Side-chain swaps in an antibody against an Imm10 family immunity protein

The target, an Imm10 family immunity protein from Enterobacterales: MSDMESVVRFSANFINCYTEDDVPVIGIGDDPNEPEHYIIISQFIDIDESIDESIGFQGHFFDAEVSNAISKLELNKNQLLINIKSDKMEKIKAHKIHIKIDVSKEKFQLLIEYIQNIFSQSTVVIEITNT

The starting antibody Fv: VH: QVQLVESGGGVVQPGRSLRLSCAASGFFFQIYNMHWVRQTPDRGLEWVAIIRYEEGEQFYADSVKGRFTISRDNYKNTLYLQMNSLRAEDTAVYFCARSILSRGPRVLIKYWGQGTLVTVSS VL: DIQMTQSPSTLSASVGDRVTITCRASQSISNYLAWYQQKPGKAPKLLIYKASTLQTGVPSRFSGSGSGTEFTLTISGLQPDDFVTYYCLQYDSLPTFGQGTKVEIK

In silico complex, binder last:
């Protein structure tokens, strides 16, 4: 049947955002130590390429980190939607990731700050709406 | 708070094997390059091996290549060193170490465990 | 392999002194040099990376300089806790350490 049904969906009650040696990292998942469902987004400073190529994406549903994977990111207080670039869909095994978010206001605000920080110089379309 | 706790050191005879473990906590283990470094009073610090993030490539010092195997279990947040065909010169304190968060070839060692002693003697 | 030659092996000094430790690389490593401090029975602690960048929480009396093949660690105004061992590390390629420098009380 059609690959258009390749949407990954999960719930997350854990967000950990940190910066180490100028590398911002976003971790989102269902457990702080041994998550069954998760994503990780990082912006590396030692990639001699565009900002887009410096952004790494990992998730529980595919084998290895994929750079320059995200075309669009939409965030509101209930959910995070991530659209995958067409040339990366086969490696990531998904067209879209839909994460239902249940975290504190403080954690949600930190997530906004990190998304803006990681993607500010990128070509990724960012939409943050009514929070 | 990054924590690295080594275990599995001990006294072994030459030609035998030993497996070291390093339990990691306080960071997303799978996204970091990990190292083993050893130390003796007469030779000081000697880098032994690296395993790249995820299930990445392994690289070894010439002194241990073919005898030692570095590996990782990203589900258990554990780094391993399998040491085969041990020699007297392998006697050292072995440190587990984590690099900075990086993807390029240059990997700076930043955090260290407290080490585990391996003694190879007859 | 890149060889790191660290000197001196032992350095005698007094509290308050300014001391300098040198590392020389067998080939250019640009600025990919780190300095570590190690107290007896403890793991090494990162002091400086990229030749001159102070690691967070390291006192400003520590400074690093150099590029290419010649590098120095300077401690200005030695404190009692500074009489320990220091190592350089190149990380331009697979890491290699210098032989270490023990700083001793005169």

The site spans a largely uncharged strand surface (Y18, V25, G27, I40), the exposed ring of F44, and acidic residues including E20, D21, D46 and E65. The antibody meets it with its heavy-chain loops. Numbering runs sequentially along each chain, not by an antibody scheme. All structures and binding outcomes here are a computer model's predictions, not measurements. Each step modifies the baseline, the best design so far.

1. What does heavy-chain I100L do in CDR-H3? Predicted affinity decreases. Isoleucine rests against target D21, and leucine reaches E20 as well, but heavy-chain R103 and G104 lose their backbone hydrogen bonds to target D46. Moving the side-chain branch may shift the loop. The baseline stands.

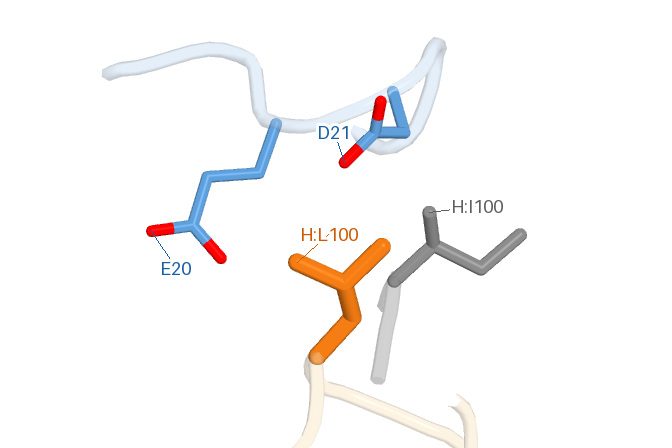
Heavy-chain I100L beside target E20 and D21, with the old side chain gray, the new one orange and target residues blue. Each close-up shows one of several predicted models, with close polar atoms joined by dashes; the discussion ignores those that don't recur across predictions.

2. How does heavy-chain L101M fare next door? It brings a large decrease in predicted affinity and is dropped. Leucine lies against target V23 and F44; methionine keeps F44 but trades V23 for V25, while heavy-chain F28 loses Y18 and V25. The longer, more flexible side chain may disturb its neighbor's fit.

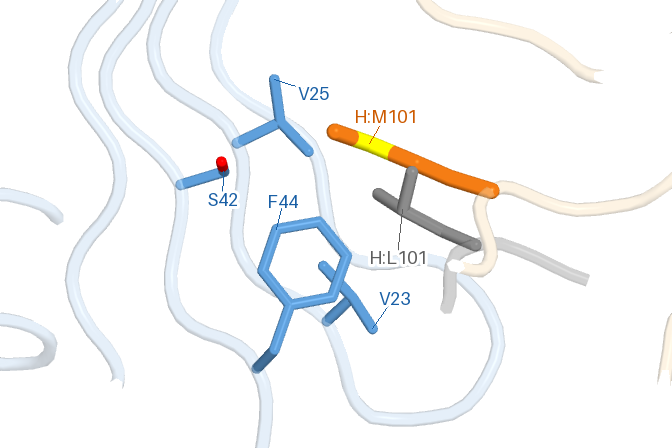
Heavy-chain L101M with target V23, V25, S42 and F44.

3. What happens with heavy-chain R98A, at the base of CDR-H3? Predicted affinity decreases sharply, so arginine stays. It forms a salt bridge with target E20, which alanine cannot do. No reliable bound arrangement emerges for the variant, so blaming the lost bridge is only an inference.

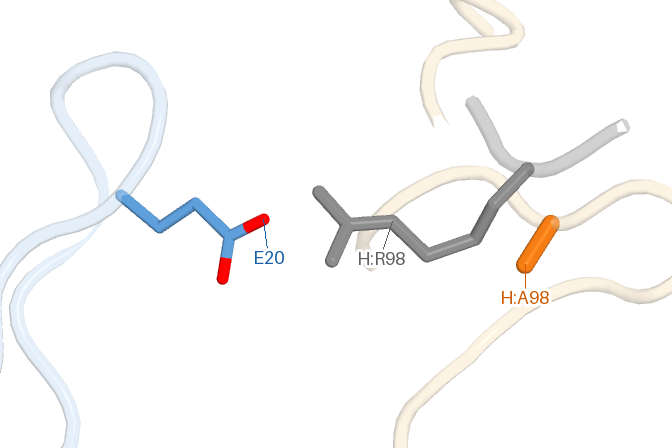
Heavy-chain R98A with target E20.

4. And heavy-chain R98H? Again the decrease in predicted affinity is large, and the baseline holds. Histidine is shorter than arginine and mostly neutral, so it is probably a poor stand-in opposite target E20. The model cannot place this variant with confidence either.

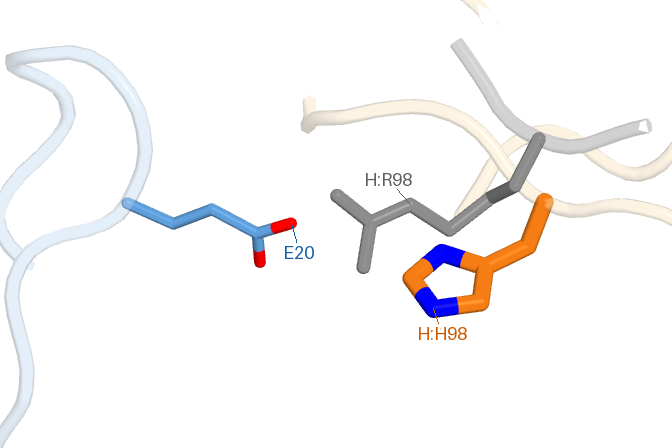
Heavy-chain R98H with target E20.

5. What comes of heavy-chain Y53F/I100T, in CDR-H2 and CDR-H3? Predicted affinity increases, and the pair enters the baseline. Without its hydroxyl, the ring at 53 keeps target E65 and adds F44, a natural aromatic partner. Threonine still touches D21, and the heavy-chain L101 backbone now hydrogen-bonds to that residue. Heavy-chain Q30 gains contact with Y38 and Q58, although the backbone bonds to D46 and E65 go. Neither swap can be credited alone.

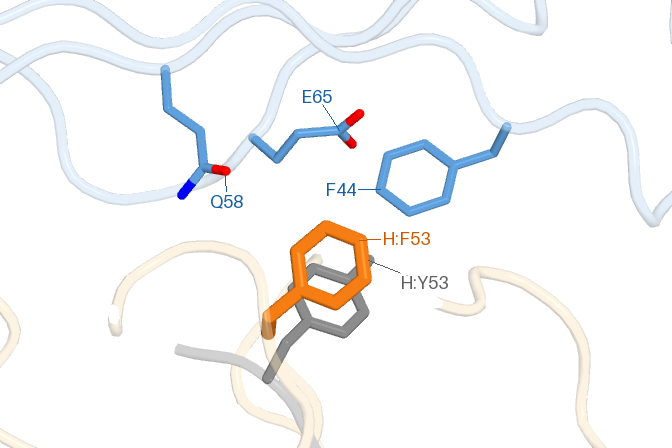
Heavy-chain Y53F with target F44, Q58 and E65.

6. Where does heavy-chain F53Y/R98E lead? To a decrease in predicted affinity, so neither swap is kept. Tyrosine gives up target F44, and glutamate replaces the salt bridge to E20 with a negative charge close to it. Heavy-chain R103 also loses its bridge to E49. Both weaker packing and repulsion could contribute.

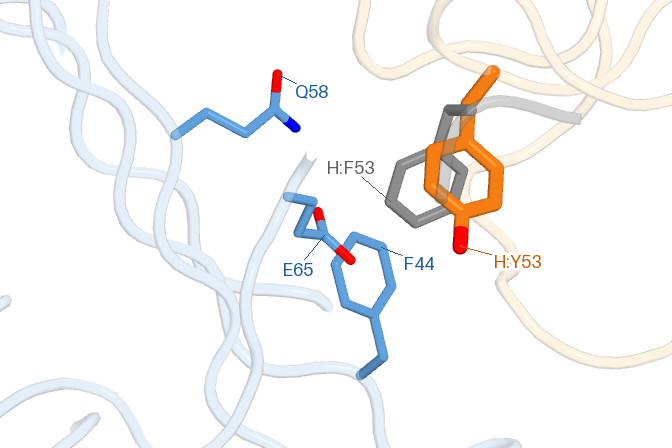
Heavy-chain F53Y with target F44, Q58 and E65.

7. What about heavy-chain I31T/F53L, in CDR-H1 and CDR-H2? The pair is set aside, as predicted affinity decreases steeply. Isoleucine covers target V25 and I40, whereas threonine touches only I40, and heavy-chain F28 loses V25 too. Leucine retains F44 and E65 and adds Q58. Uncovering the hydrophobic V25 is a plausible cost, but so is losing the ring at 53.

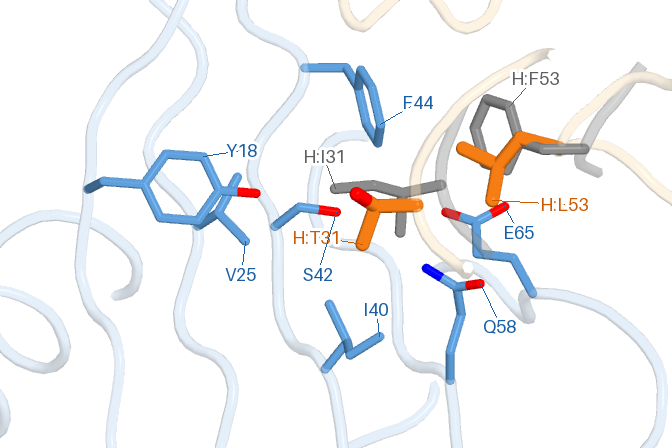
Heavy-chain I31T/F53L with target V25, I40, F44, Q58 and E65.

8. How does the target respond to heavy-chain F53R/E55D/R98Q? Predicted affinity decreases greatly, leaving the baseline in place. Arginine at 53 looks well matched, touching target F44, hydrogen-bonding to Q58 and pairing with E65. But the shorter aspartate at 55 loses a salt bridge to K91, and glutamine at 98 lets go of E20. The new bonds apparently fail to offset the losses.

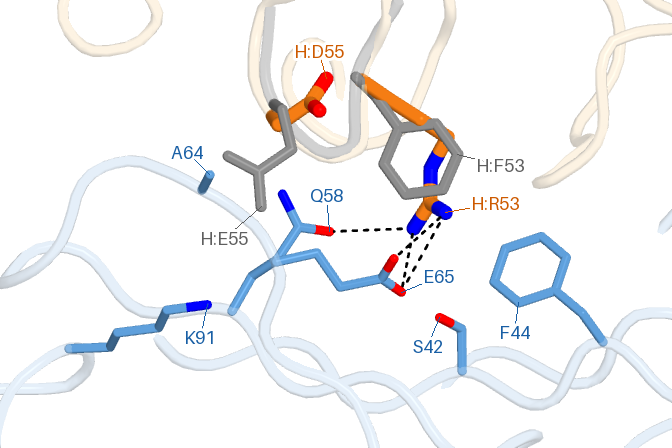
Heavy-chain F53R/E55D with target F44, Q58, A64, E65 and K91.

9. What follows from heavy-chain F28Y/G56N/T100I? A decrease in predicted affinity, and none of them is adopted. Tyrosine in CDR-H1 keeps phenylalanine's contacts along the target strands but loses F14. Position 56 has no lasting contact before or after, and isoleucine touches D21 as threonine does. Such small differences do not explain the result well.

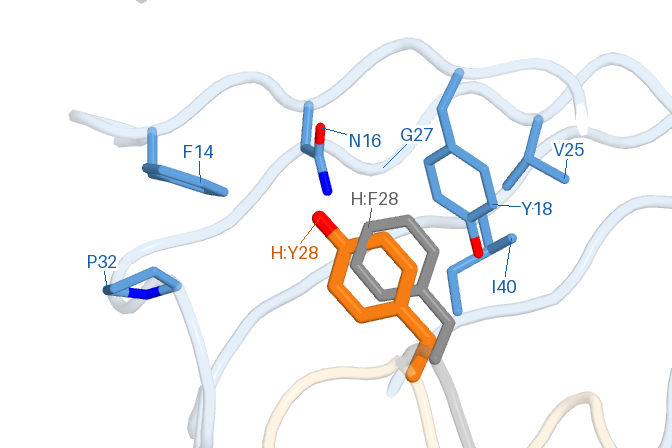
Heavy-chain F28Y with target F14, N16, Y18, V25, G27 and I40.

10. What is the effect of heavy-chain F28L/R98S/S102K? Predicted affinity is essentially unchanged, and the baseline is retained. Leucine holds only target Y18 and G27 of the ring's broad footprint, serine abandons E20, and lysine merely grazes F44, as its predecessor does. However, heavy-chain Y111 now hydrogen-bonds to E20 and lies against it. That may compensate, as might extra positive charge near an acidic surface. In this combination, R98 is replaceable.

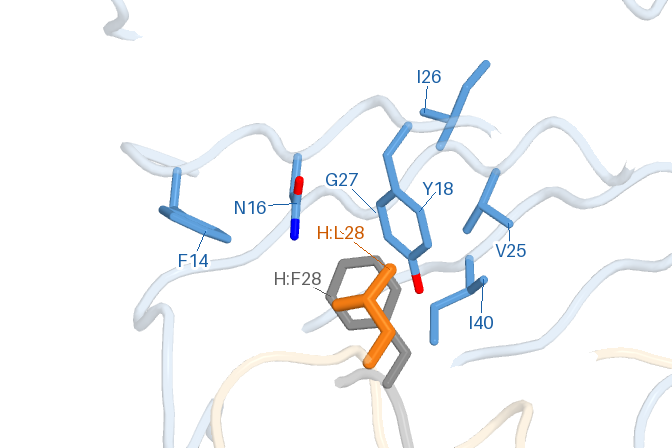
Heavy-chain F28L with target F14, N16, Y18, V25, G27 and I40.

11. What does heavy-chain G104S do in CDR-H3? Predicted affinity increases, making this the new baseline. Glycine has no stable contact at this stage; with serine, the backbones of both 104 and heavy-chain R103 hydrogen-bond to target D46, restoring bonds lost in step 5. Since these come from the backbone, serine probably helps by steadying the loop's shape.

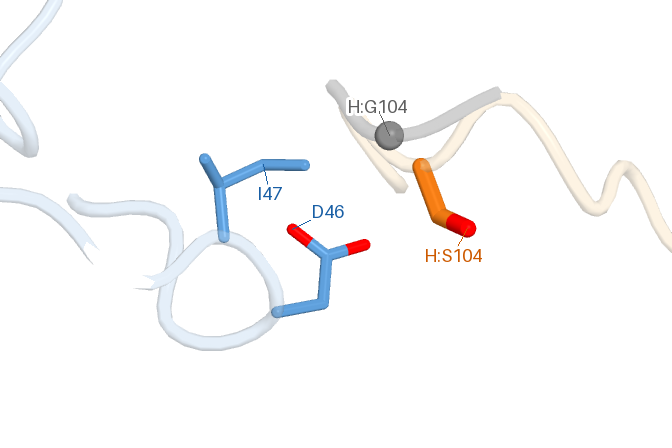
Heavy-chain G104S with target D46 and I47.

12. How does heavy-chain F28Y/Q30V/E55N turn out? The baseline takes up all three, because predicted affinity increases. Tyrosine loses target F14 but now extends to N33 and P35. Valine gives up glutamine's hydrogen bond to Y38 and its contact with I40, while still leaning on Y38 and bonding through its backbone to Q58. Asparagine loses the K91 bridge, yet neighboring heavy-chain E54 gains a backbone-to-backbone bond with E65. Removing a negative charge may suit this acidic region, though no swap is isolated. F28Y also appears in step 9, so it does not guarantee a gain.

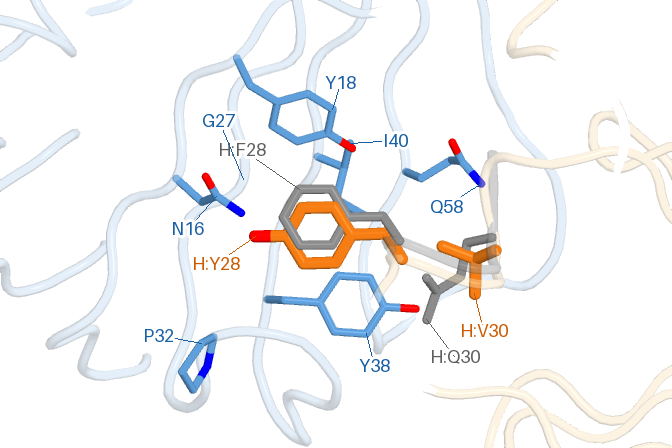
Heavy-chain F28Y/Q30V with target N16, Y18, G27, Y38, I40 and Q58.

13. What does heavy-chain R98F make of this setting? Predicted affinity decreases, and arginine remains. Phenylalanine finds no steady partner, so the bridge to target E20 goes, and heavy-chain Y32 stops packing against E20 as well. New hydrogen bonds from heavy-chain framework residues N74 and Y75 to D63 seem insufficient to make up for this.

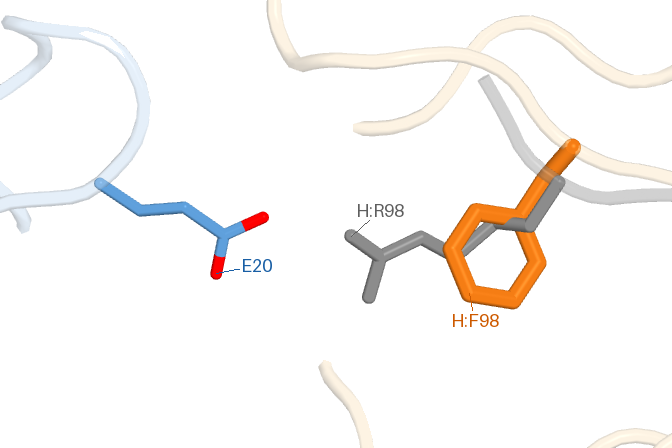
Heavy-chain R98F with target E20.

14. What happens with heavy-chain Y28E/E54Q? The predicted affinity shows a large decrease, and both are discarded. Glutamate hydrogen-bonds to target N16 and, through its backbone, to Y18, but loses the ring's contacts with G27, N33, P35 and I40. Glutamine at 54 only brushes A64 and E65, without the backbone bond. A charge on the largely uncharged strand surface is probably costly, though the swaps cannot be separated.

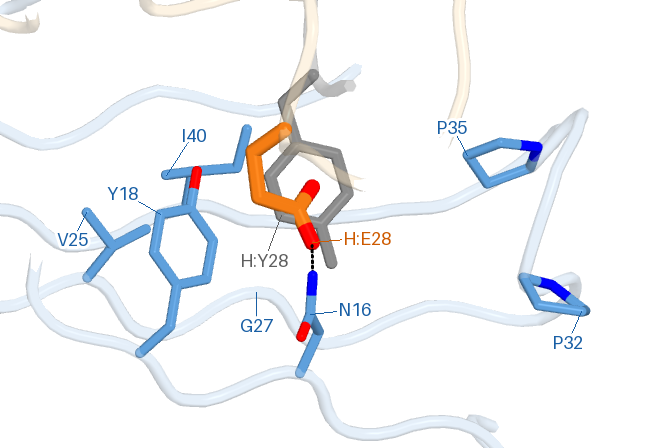
Heavy-chain Y28E with target N16, Y18, V25, G27, P35 and I40.

The best design is the one from step 12, carrying heavy-chain F28Y/Q30V/Y53F/E55N/I100T/G104S with the light-chain sequence untouched. Its interface is modelled confidently, and its predicted affinity is far above that of the start.

Its sequence: VH: QVQLVESGGGVVQPGRSLRLSCAASGFYFVIYNMHWVRQTPDRGLEWVAIIRFENGEQFYADSVKGRFTISRDNYKNTLYLQMNSLRAEDTAVYFCARSTLSRSPRVLIKYWGQGTLVTVSS VL: DIQMTQSPSTLSASVGDRVTITCRASQSISNYLAWYQQKPGKAPKLLIYKASTLQTGVPSRFSGSGSGTEFTLTISGLQPDDFVTYYCLQYDSLPTFGQGTKVEIK

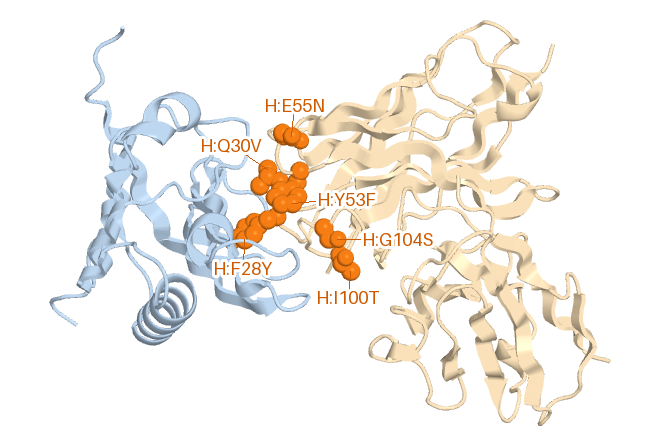
The final complex, with the target pale blue, the antibody pale orange and side chains that differ from the start as orange spheres.

So what does this target want? On the strand surface around target Y18, V25 and I40, the predictions favor an aromatic ring at heavy-chain 28 and isoleucine at 31, with valine at 30 against Y38. At target F44, they favor heavy-chain F53 and L101. Of these positions, only 101 is tested alone.

Along the acidic residues, they favor positive charges and backbone hydrogen bonds. Heavy-chain R98 and Y32 meet target E20; T100, K110 and the L101 backbone meet D21; and R103 bridges E49 and E65 while its backbone bonds to D46. Serine at heavy-chain 104 is the only swap that raises predicted affinity by itself.

The predictions argue against leucine at heavy-chain 100, methionine at 101 and, less certainly, acidic side chains at 28 or 98. They also discourage removing R98: its only replacement without a predicted cost comes in a design where another residue takes over the contact with target E20.